# Tuning a minibinder against a ribosomal subunit interface protein

The target is the ribosomal subunit interface protein of Haliscomenobacter, or possibly one domain of it.

Target sequence: MKVDIQAPFQVFEHTQVMIEDKLNKMSTFYDHILGAKVFLRDDVNPFLHKPSRVVEIQLDVPGTTLFAEATEDTFEKALTSAAEKVKKQILKHKDKL

Starting minibinder sequence: MSREEEVRRAAEESGLPYATYVMLMLRVAERNGLGGEDEEFYDAFEEHQDEIDEAVREELRRR

Predicted starting complex, target first:
Amino acid sequence: MKVDIQAPFQVFEHTQVMIEDKLNKMSTFYDHILGAKVFLRDDVNPFLHKPSRVVEIQLDVPGTTLFAEATEDTFEKALTSAAEKVKKQILKHKDKL
Amino acid sequence: MSREEEVRRAAEESGLPYATYVMLMLRVAERNGLGGEDEEFYDAFEEHQDEIDEAVREELRRR
């Protein structure tokens, strides 16, 4: 599926590959995903020694767009958490027709 | 040379597309308990060259 990655900073290409790989694995679970938008943002507080990484997923499926957001100490962990939330929404969507 | 430039150079020398090389690295990183982001991504590249080279050779044989 098509994955669109947006962030207010430059994302390394290997990070883009990691994100696309994890989201494309969701296609094996539900083959009617039309596309995904992934938004990355960072905590702007420079005095925290621990990063706060936020990932938002908007997943286009037939009839609607599913949304989830997670915050973790890395974008990879936040992506995994947000993807699990969207997966639960896919299961509910499938049950509605 | 930066750590990112070293990865790009290694991918180029492998003969595989950059995205394919990175996916093989990520698989090796995962097998070794390393994440695919930031320091751990580069640590996997630097610490597991022989596993990455083997994965590259196997991928080239399939093509």

All structures and outcomes described here are computed predictions, and none has been checked by measurement.

## The binder's second helix and its neighbours

The first variant, M23L, is predicted to associate with the target more readily than the starting design. The start has no reliable binding pose, whereas L23, in the binder's second helix, settles against target V17 and D21. Leucine is less flexible than methionine and may fit more firmly beside the valine. This variant becomes the current lead.

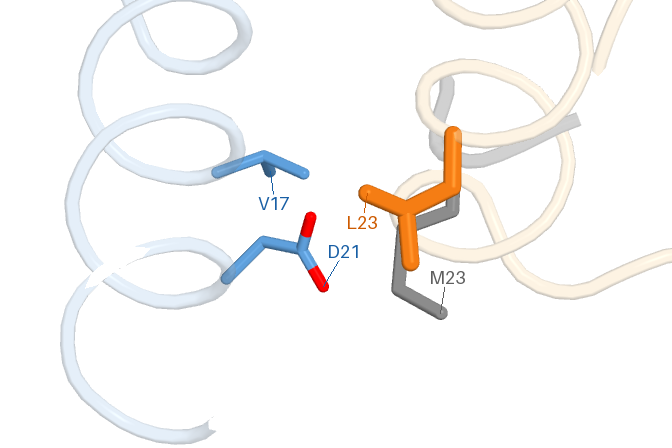
M23L beside target V17 and D21, with the old side chain in gray, the new one in orange and target residues in blue. Each close-up shows one of several predicted models, with close polar atoms joined by dashes; the text follows the consensus of the predictions, so the two can differ.

Set against the current lead, E37K+F41T+Y42M shows far inferior predicted binding, with no dependable pose. In the lead, the binder's loop residue E37 rests on target F75 and hydrogen-bonds to the backbone of F75 and E76, while F41 and Y42 in its third helix contact target H14. Lysine would relieve the repulsion from target E76, but it cannot accept those hydrogen bonds, and both aromatic rings are lost too.

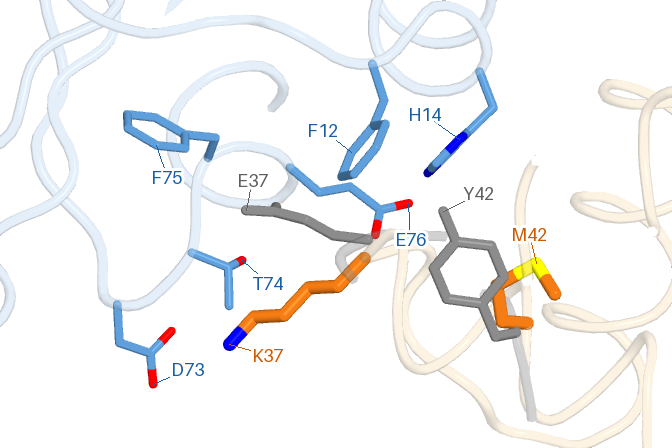
E37K and Y42M laid onto the lead's pose, near target F12, H14, F75 and E76.

Versus the current lead, V22S+E37V is expected to be much the weaker binder, and it cannot be placed reliably. Binder V22, in the second helix, ordinarily lies against target H14 and V17. Serine offers less nonpolar surface there, and valine at 37 cannot make glutamate's hydrogen bonds, so either mutation could be responsible.

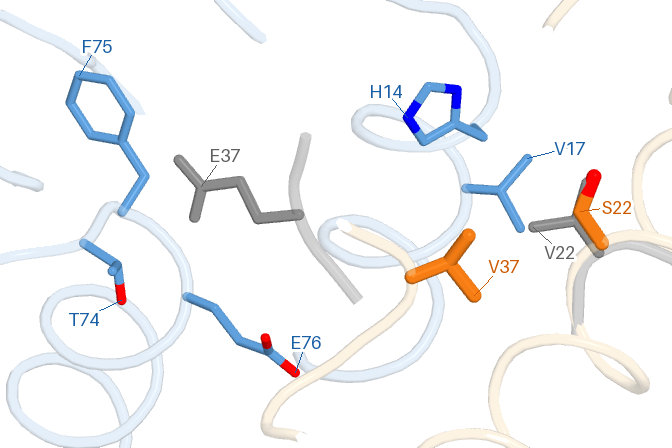
V22S and E37V laid onto the lead's pose, near target H14, V17, F75 and E76.

For Y18E+L23Y+E37D, the computed verdict is strongly detrimental, and no clear pose emerges. Binder Y18 in the second helix contacts target E13 and H14, so a glutamate there would bring like charges together. Tyrosine may also be too bulky at 23, and aspartate at 37 too short to reach the target backbone.

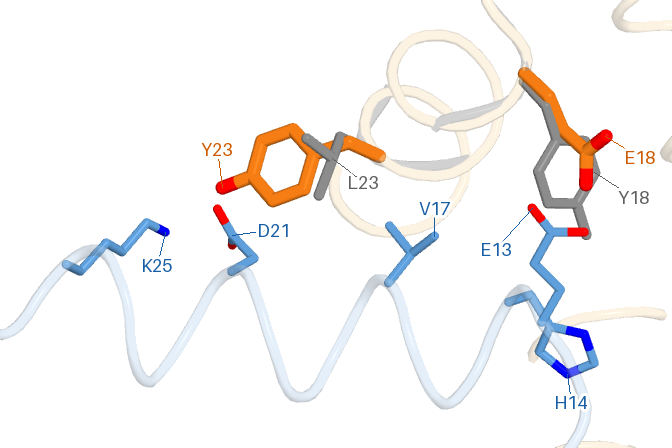
Y18E and L23Y laid onto the lead's pose, near target E13, H14, V17 and D21.

As a variant of the current lead, E4T+L23K is a weaker binder in the model, with an uncertain pose. It replaces the first-helix glutamate that hydrogen-bonds to target H14 and the leucine that meets target V17 and D21. Lysine could in principle pair with D21, but nonpolar contact with V17 may matter more.

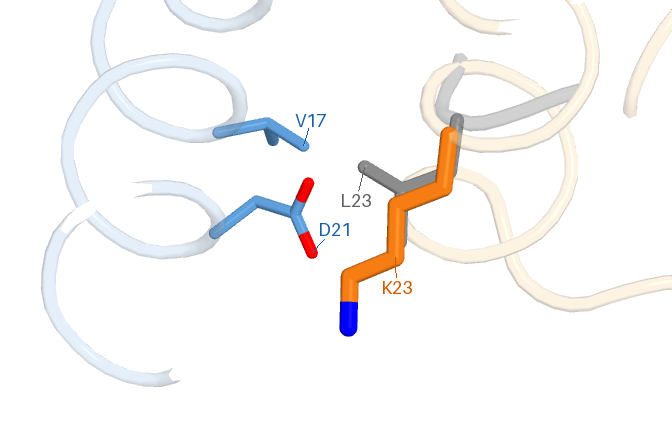
L23K beside target V17 and D21.

Y18K+A19E+E37R is predicted to associate far less readily than the current lead, and finds no settled position. The binder gives up the ring lying on target E13 and H14, puts an acid where its A19 touches target V17, and loses the hydrogen-bond acceptor at 37. Positive charges near target E13 and E76 look complementary, but apparently do not compensate.

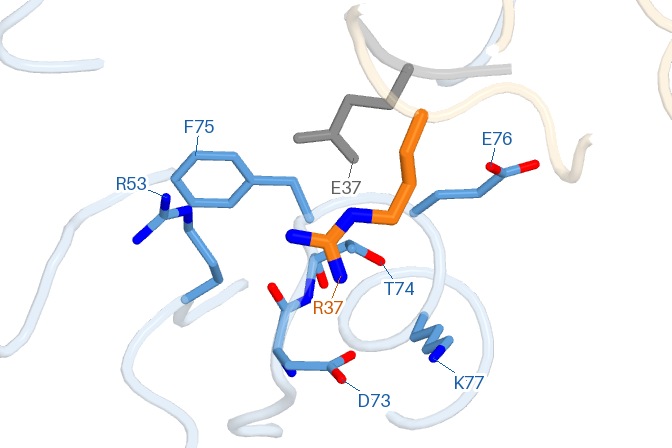
E37R laid onto the lead's pose, near target R53, D73, F75, E76 and K77.

When L26A+F41I+Y42L is set against the current lead, its modelled binding is far inferior and its pose unreliable. In the lead, L26 of the binder's second helix contacts target M18, and binder F41 and Y42 meet target H14. All the replacements are hydrophobic but smaller, which suggests that size and shape matter at one or more of these sites.

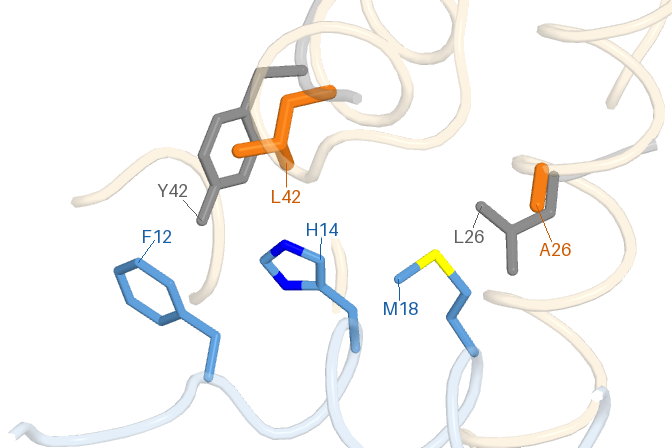
L26A and Y42L laid onto the lead's pose, near target F12, H14 and M18.

Versus the current lead, A19K+L26M is predicted to be much the weaker binder. Both mutations fall in the second helix, where A19 meets target V17 and L26 meets target M18. Each introduces a longer, more flexible side chain, but without a trustworthy pose the contacts cannot show which does the harm.

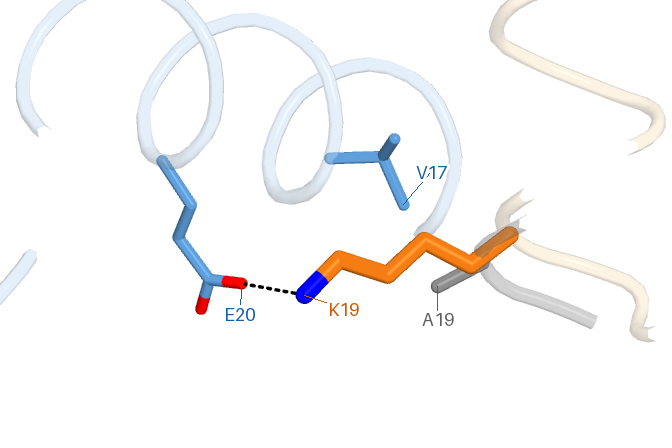
A19K beside target V17 and E20.

## The binder's loop and the helix before it

For A19K+L24I+E37W, the computed verdict is beneficial. Where binder E37 sat close to the like charge of target E76, W37 spreads across target T15, M18, I19, L40, F75, E76 and L79, a largely hydrophobic pocket that plausibly suits a broad indole ring. Binder K19 keeps the contact with target V17 and adds a salt bridge to target E20, so lysine is tolerated there in this combination. Binder I24 makes no lasting contact.

Elsewhere, binder D38 gains contact with target F12 and a backbone hydrogen bond to target H14, while binder E4 loses its bond to H14 and lies near target E13. All three mutations are carried into the new lead.

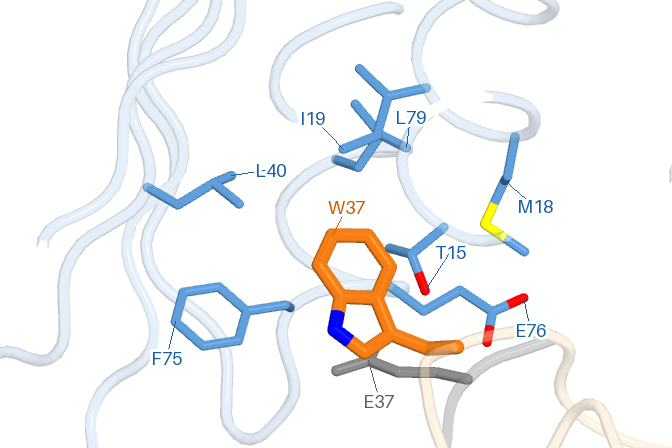
E37W among target T15, M18, I19, L40, F75, E76 and L79.

As a variant of the current lead, W37F+D38F is predicted to be a far weaker binder, with no well-defined pose. Phenylalanine at 37 would fill less of the pocket than tryptophan. At 38, a bulky ring may crowd the place where the binder's loop hydrogen-bonds to target H14 and T15.

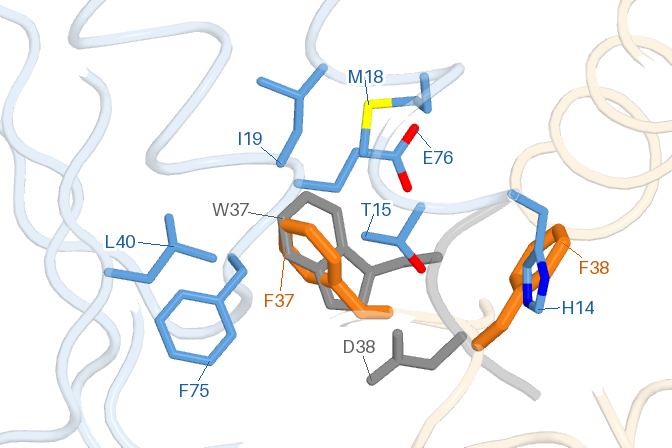
W37F and D38F near target H14, T15, M18, I19, L40, F75 and E76.

L34Q+D38G is predicted to associate more readily than the current lead. Binder G38 loses aspartate's contact with target F12 and its side-chain bond to target T15, but keeps the backbone hydrogen bonds to H14 and T15. Binder W37 also gains a backbone bond to target E76, so glycine may let the loop settle more comfortably. Loop position 34 has no steady target contact before or after, though an indirect effect is possible. Both mutations are kept.

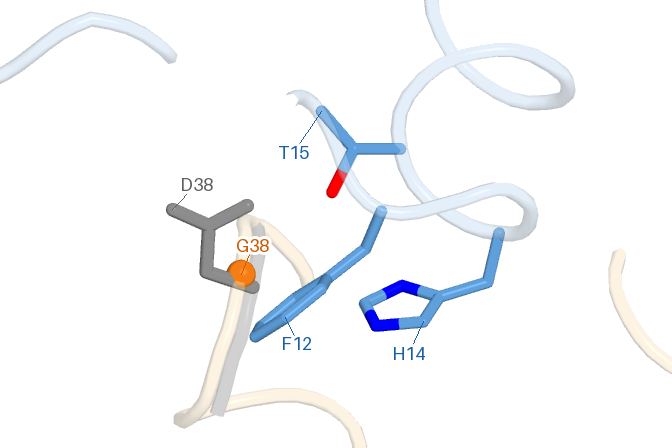
D38G beside target F12, H14 and T15.

Set against this new lead, L23A+L26M has far inferior predicted binding and no reliable placement. Alanine shortens the side chain that reaches target V17 and D21, and methionine reshapes the one on target M18. Even with the remodelled loop, the binder seems to need at least one of these leucines.

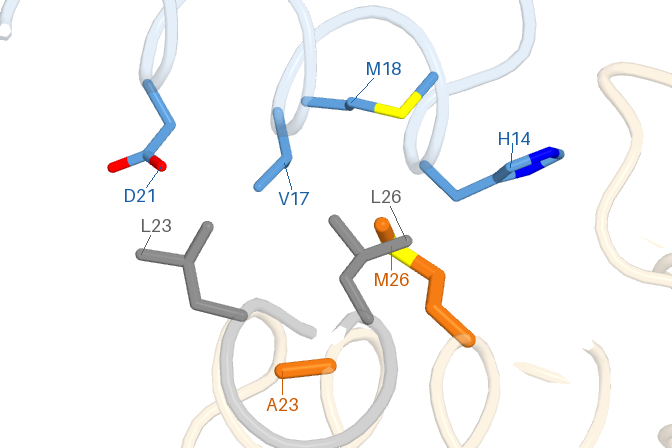
L23A and L26M near target H14, V17, M18 and D21.

Versus the current lead, E4D+Y18D+L26M is expected to bind much more weakly, and its pose is unresolved. Binder position 4 stays acidic near target E13, and Y18D turns the ring resting on E13 into another acid. Repulsion is a reasonable explanation, although L26M, facing target M18, may contribute as well.

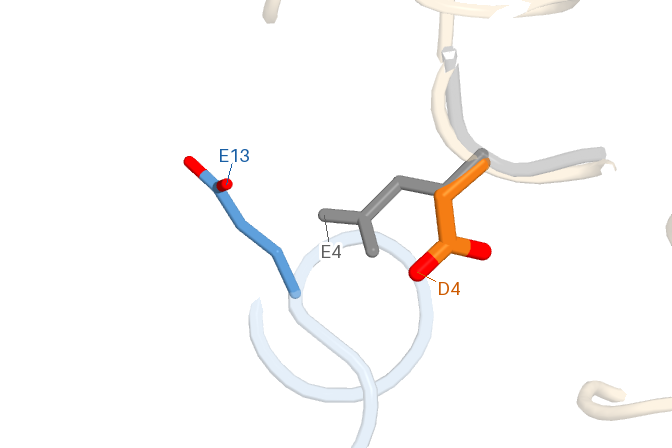
E4D laid onto the lead's pose, beside target E13.

For K19A+W37E, which restores two starting residues, the computed verdict is strongly detrimental. Binder A19 only grazes target V17, which lysine contacted more fully. Binder E37 touches target F75 and E76 and bonds to their backbone, but it leaves the rest of the pocket and sits near E76's negative charge. Binder G38 also loses its bonds to target H14 and T15, although binder E4 regains its bond to H14.

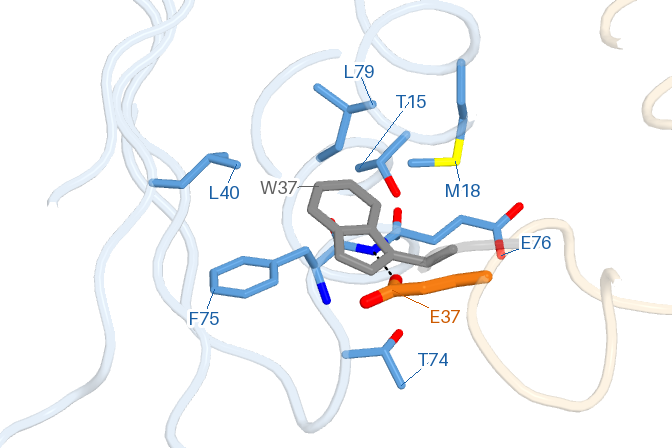
W37E among target T15, M18, L40, F75, E76 and L79.

As a variant of the current lead, W37V+G38D is a far weaker binder in the model and lacks a convincing pose. An earlier lead accommodates aspartate at 38, so suspicion falls mainly on valine, which is hydrophobic but probably too small to span the tryptophan's pocket.

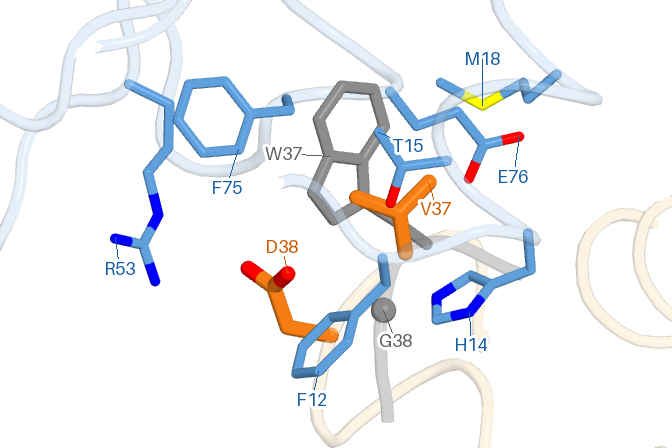
W37V and G38D near target F12, H14, T15, M18, F75 and E76.

With W37E alone, the binder is predicted to associate far less readily than the current lead. Glutamate again touches target F75 and bonds to the backbone of F75 and E76, and binder E4 again bonds to target H14. However, the wider pocket contacts disappear, along with the backbone bonds of binder G38. This variant isolates the importance of W37, which appears both to fill the pocket and to hold the adjoining loop in place.

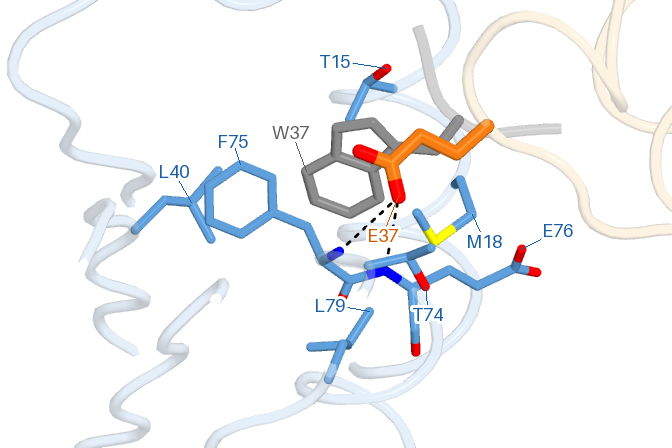
W37E beside target T15, M18, L40, T74, F75, E76 and L79.

## The edge near target E13

Set against the current lead, E4N+E30K shows superior predicted binding. Binder E4 lay near the like charge of target E13, which the neutral N4 only brushes, and binder Y18 gains a hydrogen bond to the backbone of target H14. Position 30, in the second helix, has no persistent target contact either way. Both mutations make the binder less negative, which may suit this acidic site, but their effects cannot be separated. Both are kept.

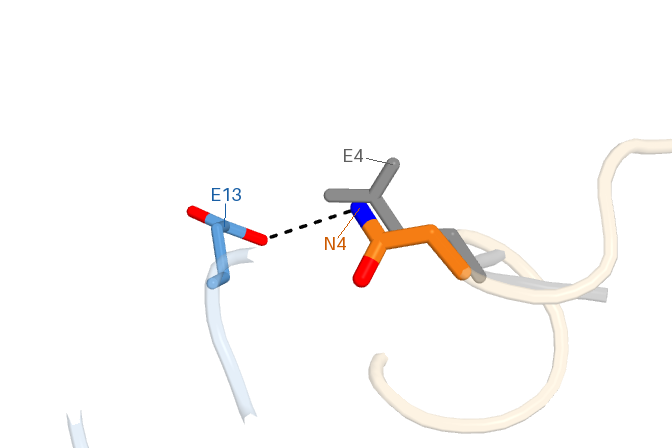
E4N beside target E13.

## The whole interface

This last variant is the best design overall, with a confidently modelled interface and far better predicted binding than the start. It carries E4N+A19K+M23L+L24I+E30K+L34Q+E37W+D38G.

Final sequence: MSRNEEVRRAAEESGLPYKTYVLIMLRVAKRNGQGGWGEEFYDAFEEHQDEIDEAVREELRRR

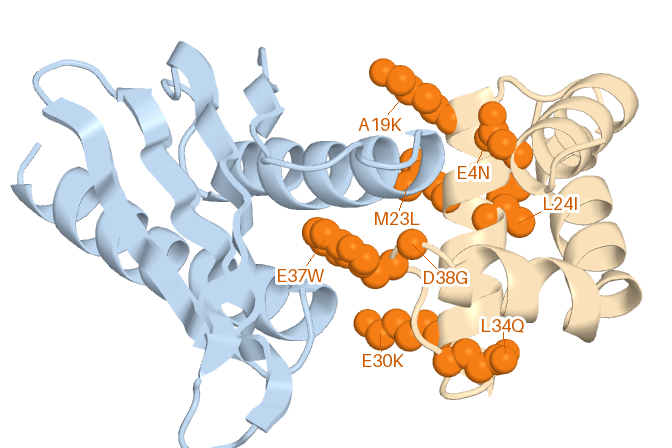
The final complex, with the target in pale blue, the binder in pale orange and side chains that differ from the start as orange spheres.

The predictions most clearly favor tryptophan at binder position 37, in the pocket around target M18, I19, L40, F75 and L79, and leucine at 23, against target V17 and D21. A single-mutation comparison supports each.

The other preferences are inferred from combined mutations. They point to glycine at binder position 38, with its backbone bonded to target H14 and T15, and to aromatic rings at 18, 41 and 42 around target F12, E13 and H14. They also favor keeping the binder's nonpolar V22 and L26 against target V17 and M18. At the edges, a neutral residue at 4 avoids a like charge, while binder R8 and K19 form modelled salt bridges with target E13 and E20, respectively.

The predictions disfavor smaller or charged residues at binder position 37, a bulky ring at 38, either charge in place of Y18, and trimming the hydrophobic side chains on the binding face. Complementary charge appears most useful around the rim, where it leaves that close packing intact.